Engineer: What is the target, and where does the binder sit?

Analyst: It is an ArsR-type helix-turn-helix domain protein from Actinomycetes. The site spans helices, neighbouring strands and the N-terminal loop. The structures are computed, and every change in binding is a model's prediction, not a measurement.

Engineer: The target sequence is: MDFEPLGPDAPLYAIKANLFKALAHPVRIRVLEVLVDAGADGATIDDLAEQSSFDATALAQQLSVLRRHGAVTARRSGDEVRYDVAHPRIGELLAVAKAFLHDTTGRAHPAGRPQLRAVPHPDH

The starting 83-residue minibinder is: QSKLERYIEKLIEAIEGLIEAMAELAAIAEEFKEAISSAESKKERADIELEYMEKMDEILEKIDDQSDSIVEFFEEILELLAQ

The first step makes binder substitutions S69A and E72F, where neither old residue has a steady target contact. Is that a gain or a loss?

Analyst: A predicted gain, so this becomes the running best. A69 packs on target F3, and F72 on target D2 and F3. Binder D68 also reaches F3 and forms a salt bridge with target K21, while binder D64 hydrogen-bonds to target H69. Covering the F3 ring with nonpolar groups probably helps.

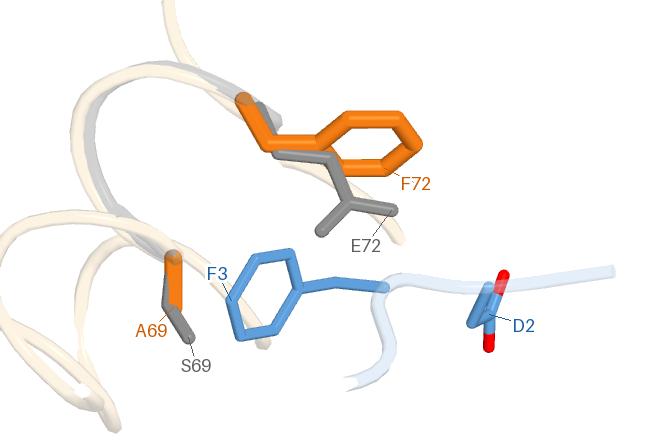
S69A and E72F by target D2 and F3, with old side chains gray, new ones orange and target residues blue. Here and below, any dashes link polar atoms that lie close in one sampled model; the discussion ignores those that don't recur across predictions.

Engineer: Next come E49Y and M53L. E49 packs on target I45 and V81 and hydrogen-bonds to Y83; M53 lies against target A60, L63, S64, R67 and Y83. What happens to binding?

Analyst: The model expects it to suffer. Y49 keeps only I45, and L53 only S64 and R67. Both lose Y83, suggesting the ring and the branched chain fit less well.

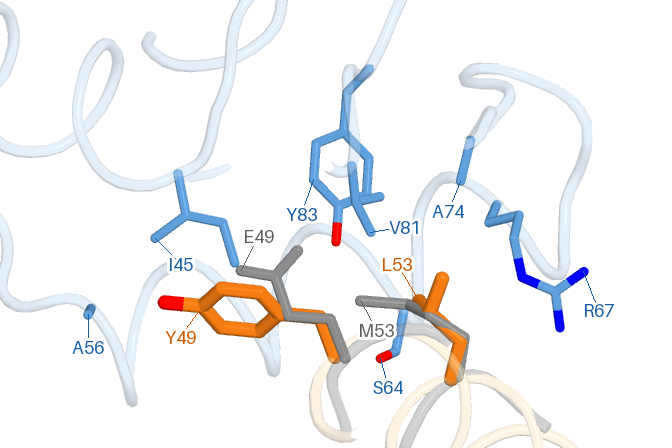
E49Y and M53L near target I45, S64, R67 and Y83.

Engineer: A46D changes a residue resting on target E80, and E49T revisits that glutamate. Is this a stronger binder?

Analyst: No, it is predicted to be far weaker. D46 gains a hydrogen bond to target V81's backbone, but T49 only grazes target I45, A60 and Y83. Threonine seems too short, and an acid near E80 may also hurt.

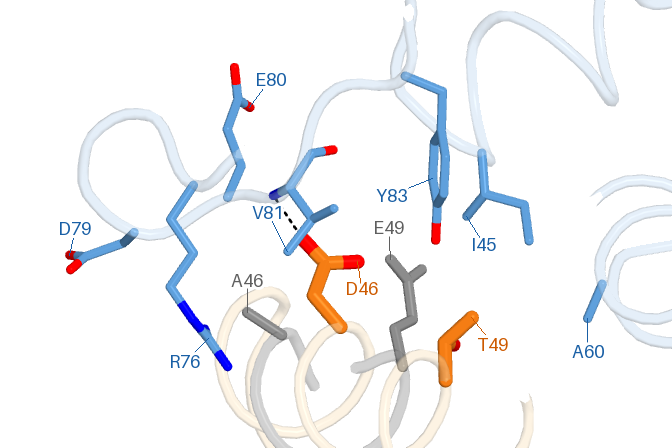
A46D and E49T near target I45, E80, V81 and Y83.

Engineer: Take D47N and F72I. D47 forms a salt bridge with target R76, and F72 covers D2 and F3. Gain or loss?

Analyst: A predicted loss. N47 holds R76 by a hydrogen bond alone, and I72 touches only F3. The missing charge or the smaller surface could be responsible.

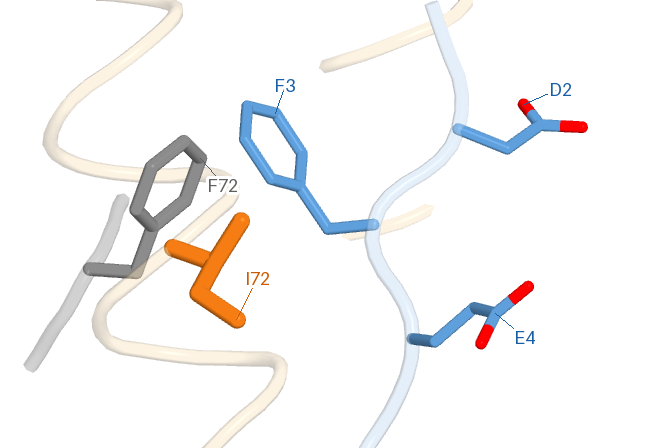
F72I beside target D2, F3 and E4.

Engineer: What do A46G and D64I do? A46 meets target E80; D64 pairs with target R68 and hydrogen-bonds to H69.

Analyst: They impair modelled binding. G46 hardly reaches target R76 and V81, and I64 only brushes H69. Isoleucine cannot replace those polar bonds, and glycine may loosen the helix.

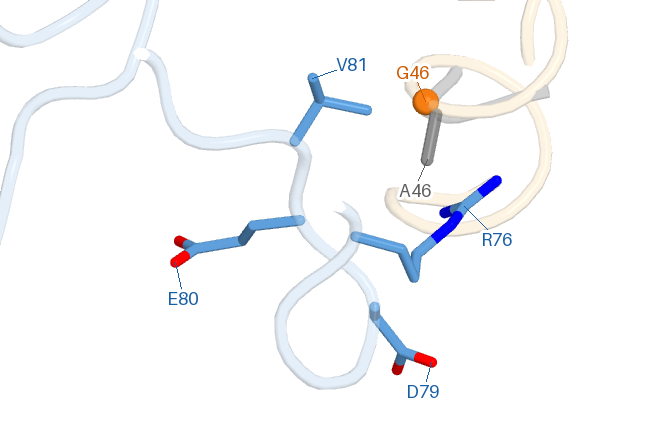
A46G near target R76, E80 and V81.

Engineer: Now D64E, at the same R68 and H69 contact, with F73Y, where the phenylalanine packs on target F3. Stronger?

Analyst: Yes, stronger by prediction, and the new running best. E64 keeps both polar bonds and adds packing on both partners. Y73 touches target D2 too and hydrogen-bonds to F3's backbone, while binder Y7 and F72 reach target M1. The longer acid and the hydroxyl may each contribute.

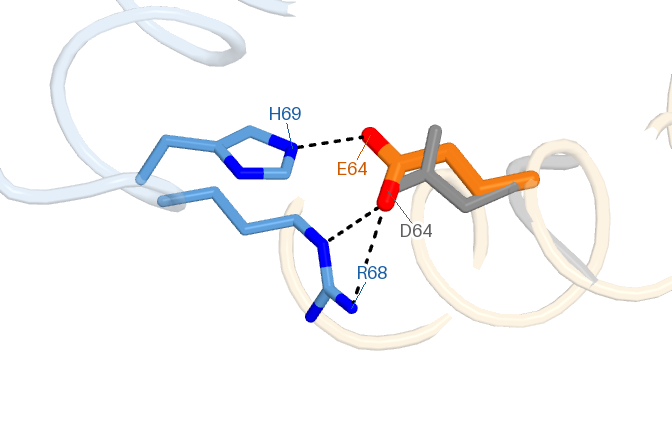
D64E beside target R68 and H69.

Engineer: How do Y7K and L25Y fare? Y7 hydrogen-bonds to target M1's backbone, and L25 just grazes target Q61.

Analyst: A predicted wash, so neither is kept. K7 preserves the bond and Y25 packs on Q61. Binder D57 loses a backbone hydrogen bond to target R68, but M53 gains one to R67, perhaps an even trade.

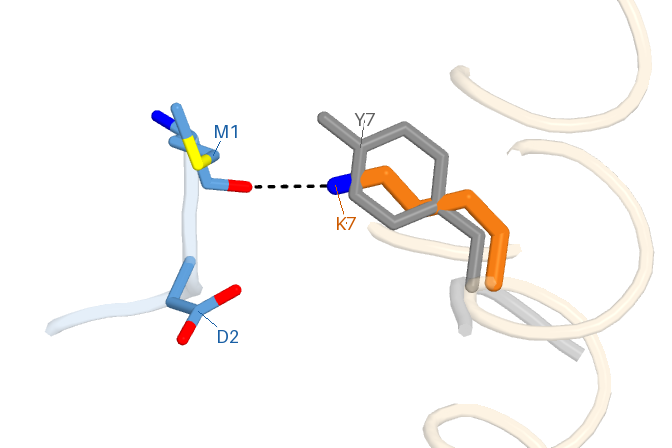
Y7K near target M1 and D2.

Engineer: D65 rests on target P5, and F72 on M1, D2 and F3. What is the effect of D65F with F72Y?

Analyst: Computed binding is essentially unchanged. F65 adds F3 to its contacts, and Y72 adds a hydrogen bond to M1's backbone. Either ring appears acceptable at 72.

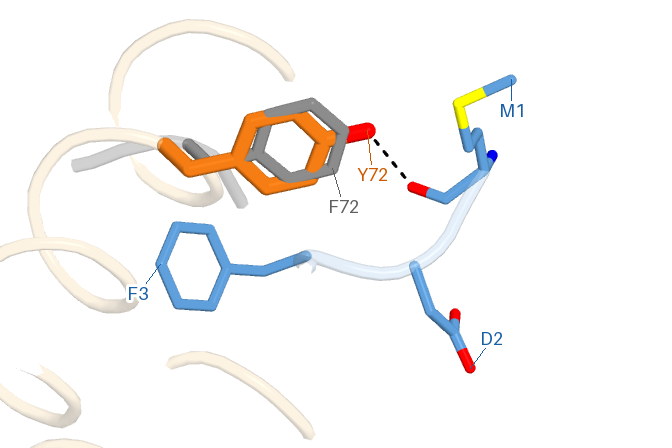
F72Y against target M1, D2 and F3.

Engineer: E9L alters a residue with no steady target contact, and D65Y the one on P5. Is binding tighter?

Analyst: No, it is expected to be about the same. L9 stays clear of the target, and Y65 packs on F3 and P5. The contacts don't explain why that extra packing brings nothing.

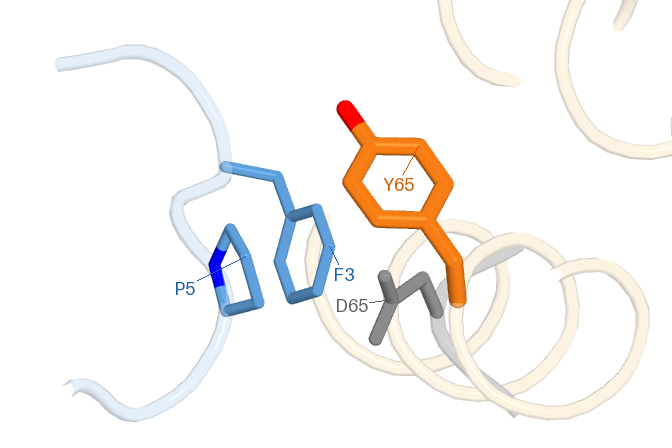
D65Y beside target F3 and P5.

Engineer: Consider M53F, in the patch from target A60 to R67 plus Y83, together with D65W, again at P5. Gain or loss?

Analyst: Neither, in the model. F53 keeps all its partners except A60, and W65 covers F3 and P5. Large rings seem tolerated at both positions without an evident advantage.

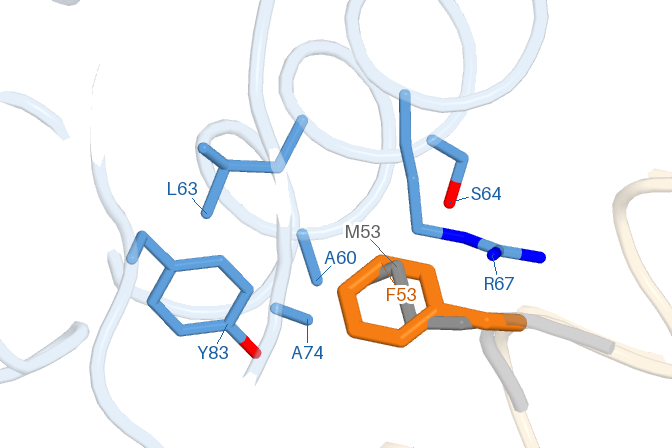
M53F among target L63, S64, R67 and Y83.

Engineer: What about Y7L and Y73L? The tyrosines hydrogen-bond to the backbones of target M1 and F3 respectively, and Y73 packs on D2 and F3.

Analyst: They weaken predicted binding. Neither leucine holds a steady contact. Shorter and lacking a hydrogen-bond donor in its side chain, leucine probably cannot secure this loop.

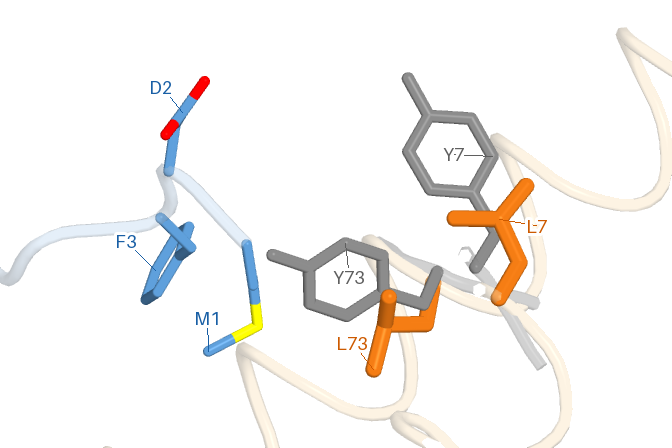
Y7L and Y73L near target M1, D2 and F3.

Engineer: E64 engages target R68 and H69, while D68 touches target F3 and pairs with K21. Do E64Y and D68A give a stronger binder?

Analyst: No, a weaker one by prediction. Y64 packs on F3, R68 and H69 without polar bonds, and A68 loses contact. Packing apparently fails to repay two lost salt bridges, even though binder D57 gains one to R68.

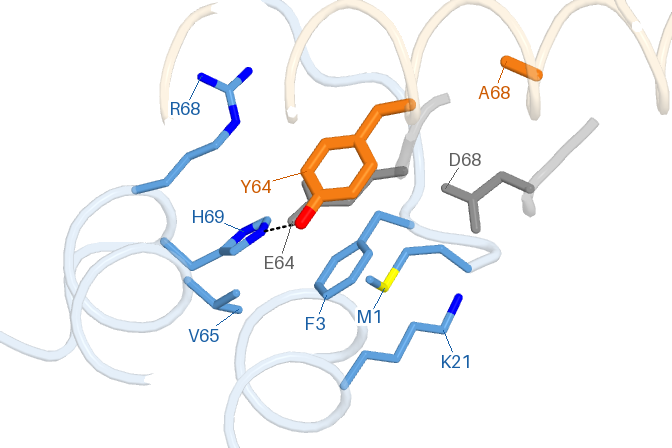
E64Y and D68A near target F3, K21, R68 and H69.

Engineer: Then M56F and L60T. M56 touches target S64, and L60 lies on target S64, V65 and R68. Which way does this go?

Analyst: A computed gain, and the running best takes both. F56 packs on target A60 and Q61, while T60 keeps V65 and hydrogen-bonds to R68. The ring plausibly covers the small alanine well, and the hydroxyl suits the arginine, but their shares cannot be separated.

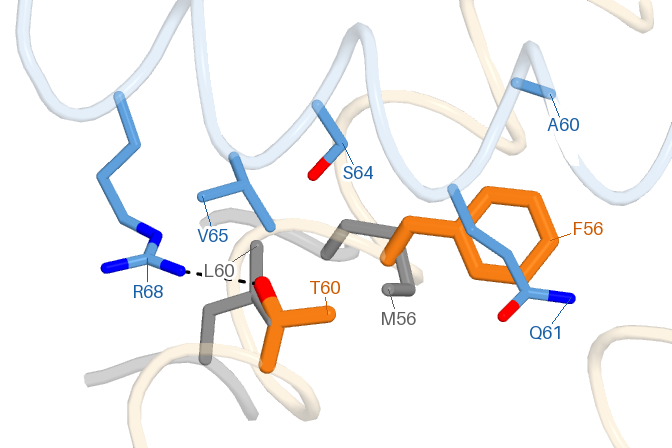
M56F and L60T along target A60, Q61, S64, V65 and R68.

Engineer: What do Y7E and E64L do, given Y7's bond to target M1 and E64's to R68 and H69?

Analyst: They impair predicted binding. Both new residues barely reach those partners, and binder D57 and T60 lose their hydrogen bonds to R68. Binder E61 pairs with R68 instead, seemingly without making up the difference.

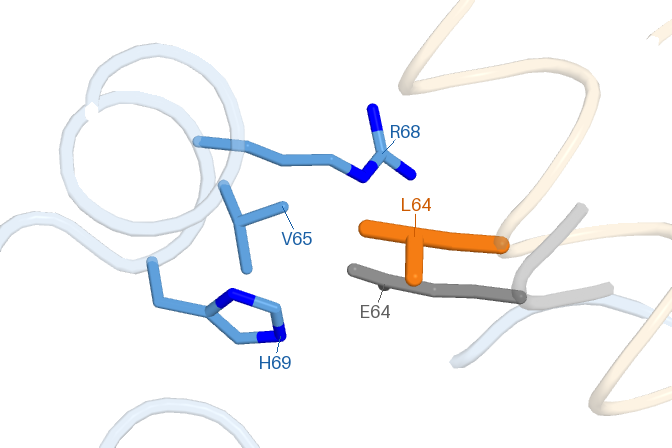
E64L near target V65, R68 and H69.

Engineer: D47 pairs with target R76, and D68 with K21 while touching F3. Is the D47Q, D68Q variant stronger?

Analyst: No, it is modelled as weaker. Q47 has no steady contact, and Q68 keeps only F3. Neutral amides cannot form salt bridges, which is the likely cost.

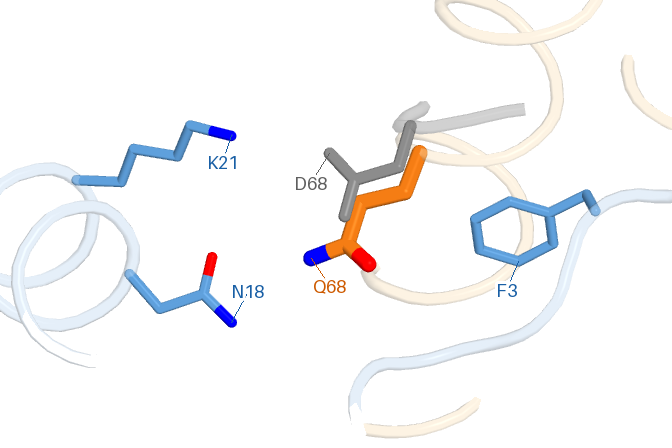
D68Q near target F3, N18 and K21.

Engineer: Take E49A and F56M. E49 meets target I45, V81 and Y83, and F56 covers A60 and Q61. Gain or loss?

Analyst: A large predicted loss. A49 scarcely touches V81, M56 gives up Q61, and hydrogen bonds to target R68 disappear. Every replacement of E49 loses the Y83 bond and fares worse, which suggests it matters, though each comes with another substitution.

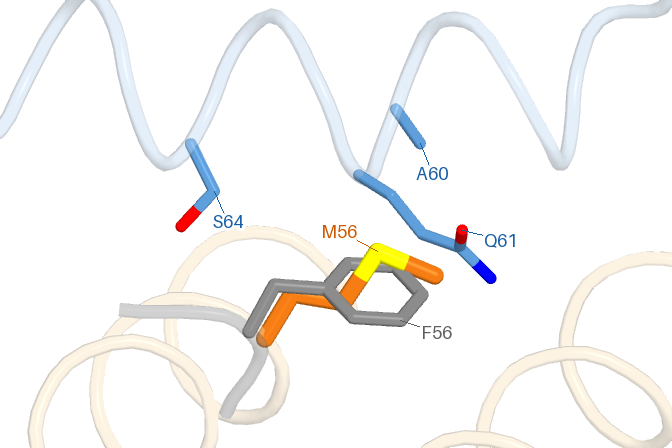
F56M beside target A60, Q61 and S64.

Engineer: A29 grazes target T57 and Q61, and A69 packs on F3. What do A29R and A69G do?

Analyst: They leave expected binding about level. R29 packs on T57 and hydrogen-bonds to Q61, while G69 nearly lets go of F3. These effects may cancel.

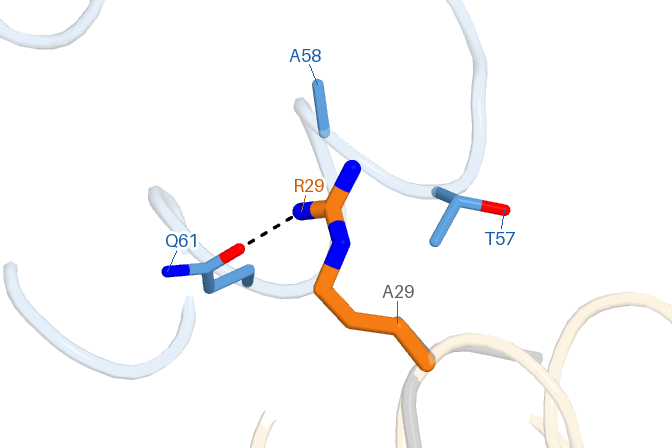
A29R near target T57, A58 and Q61.

Engineer: Which design is best overall?

Analyst: The one carrying M56F, L60T, D64E, S69A, E72F and F73Y. It has a confidently modelled interface and is predicted to bind far better than the start.

Its sequence is: QSKLERYIEKLIEAIEGLIEAMAELAAIAEEFKEAISSAESKKERADIELEYMEKFDEITEKIEDQSDAIVFYFEEILELLAQ

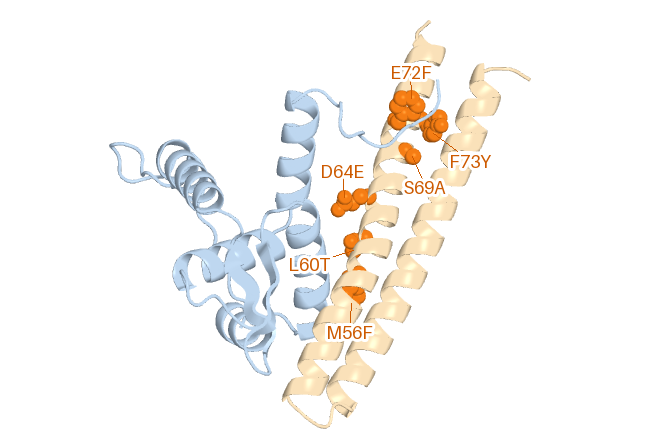
The final complex, with the target pale blue, the binder pale orange and side chains that differ from the start as orange spheres.

Engineer: So what does this target want from a binder?

Analyst: The predictions favor acids at binder positions 47, 64 and 68, facing target R76, R68 and K21, and glutamate at 49 to reach target Y83. Around target F3, they favor alanine at 69, an aromatic ring at 72 and tyrosine at 73. Along the target helix, they favor methionine or phenylalanine at 53, and phenylalanine at 56 together with threonine at 60.

They count against neutralizing those acids, shortening residue 49, replacing the alanine at 46 with glycine or aspartate, or swapping the rings at the N-terminal loop for aliphatic chains. Extra bulk at 65 shows no benefit. Since substitutions come in pairs, each single-position preference remains an inference.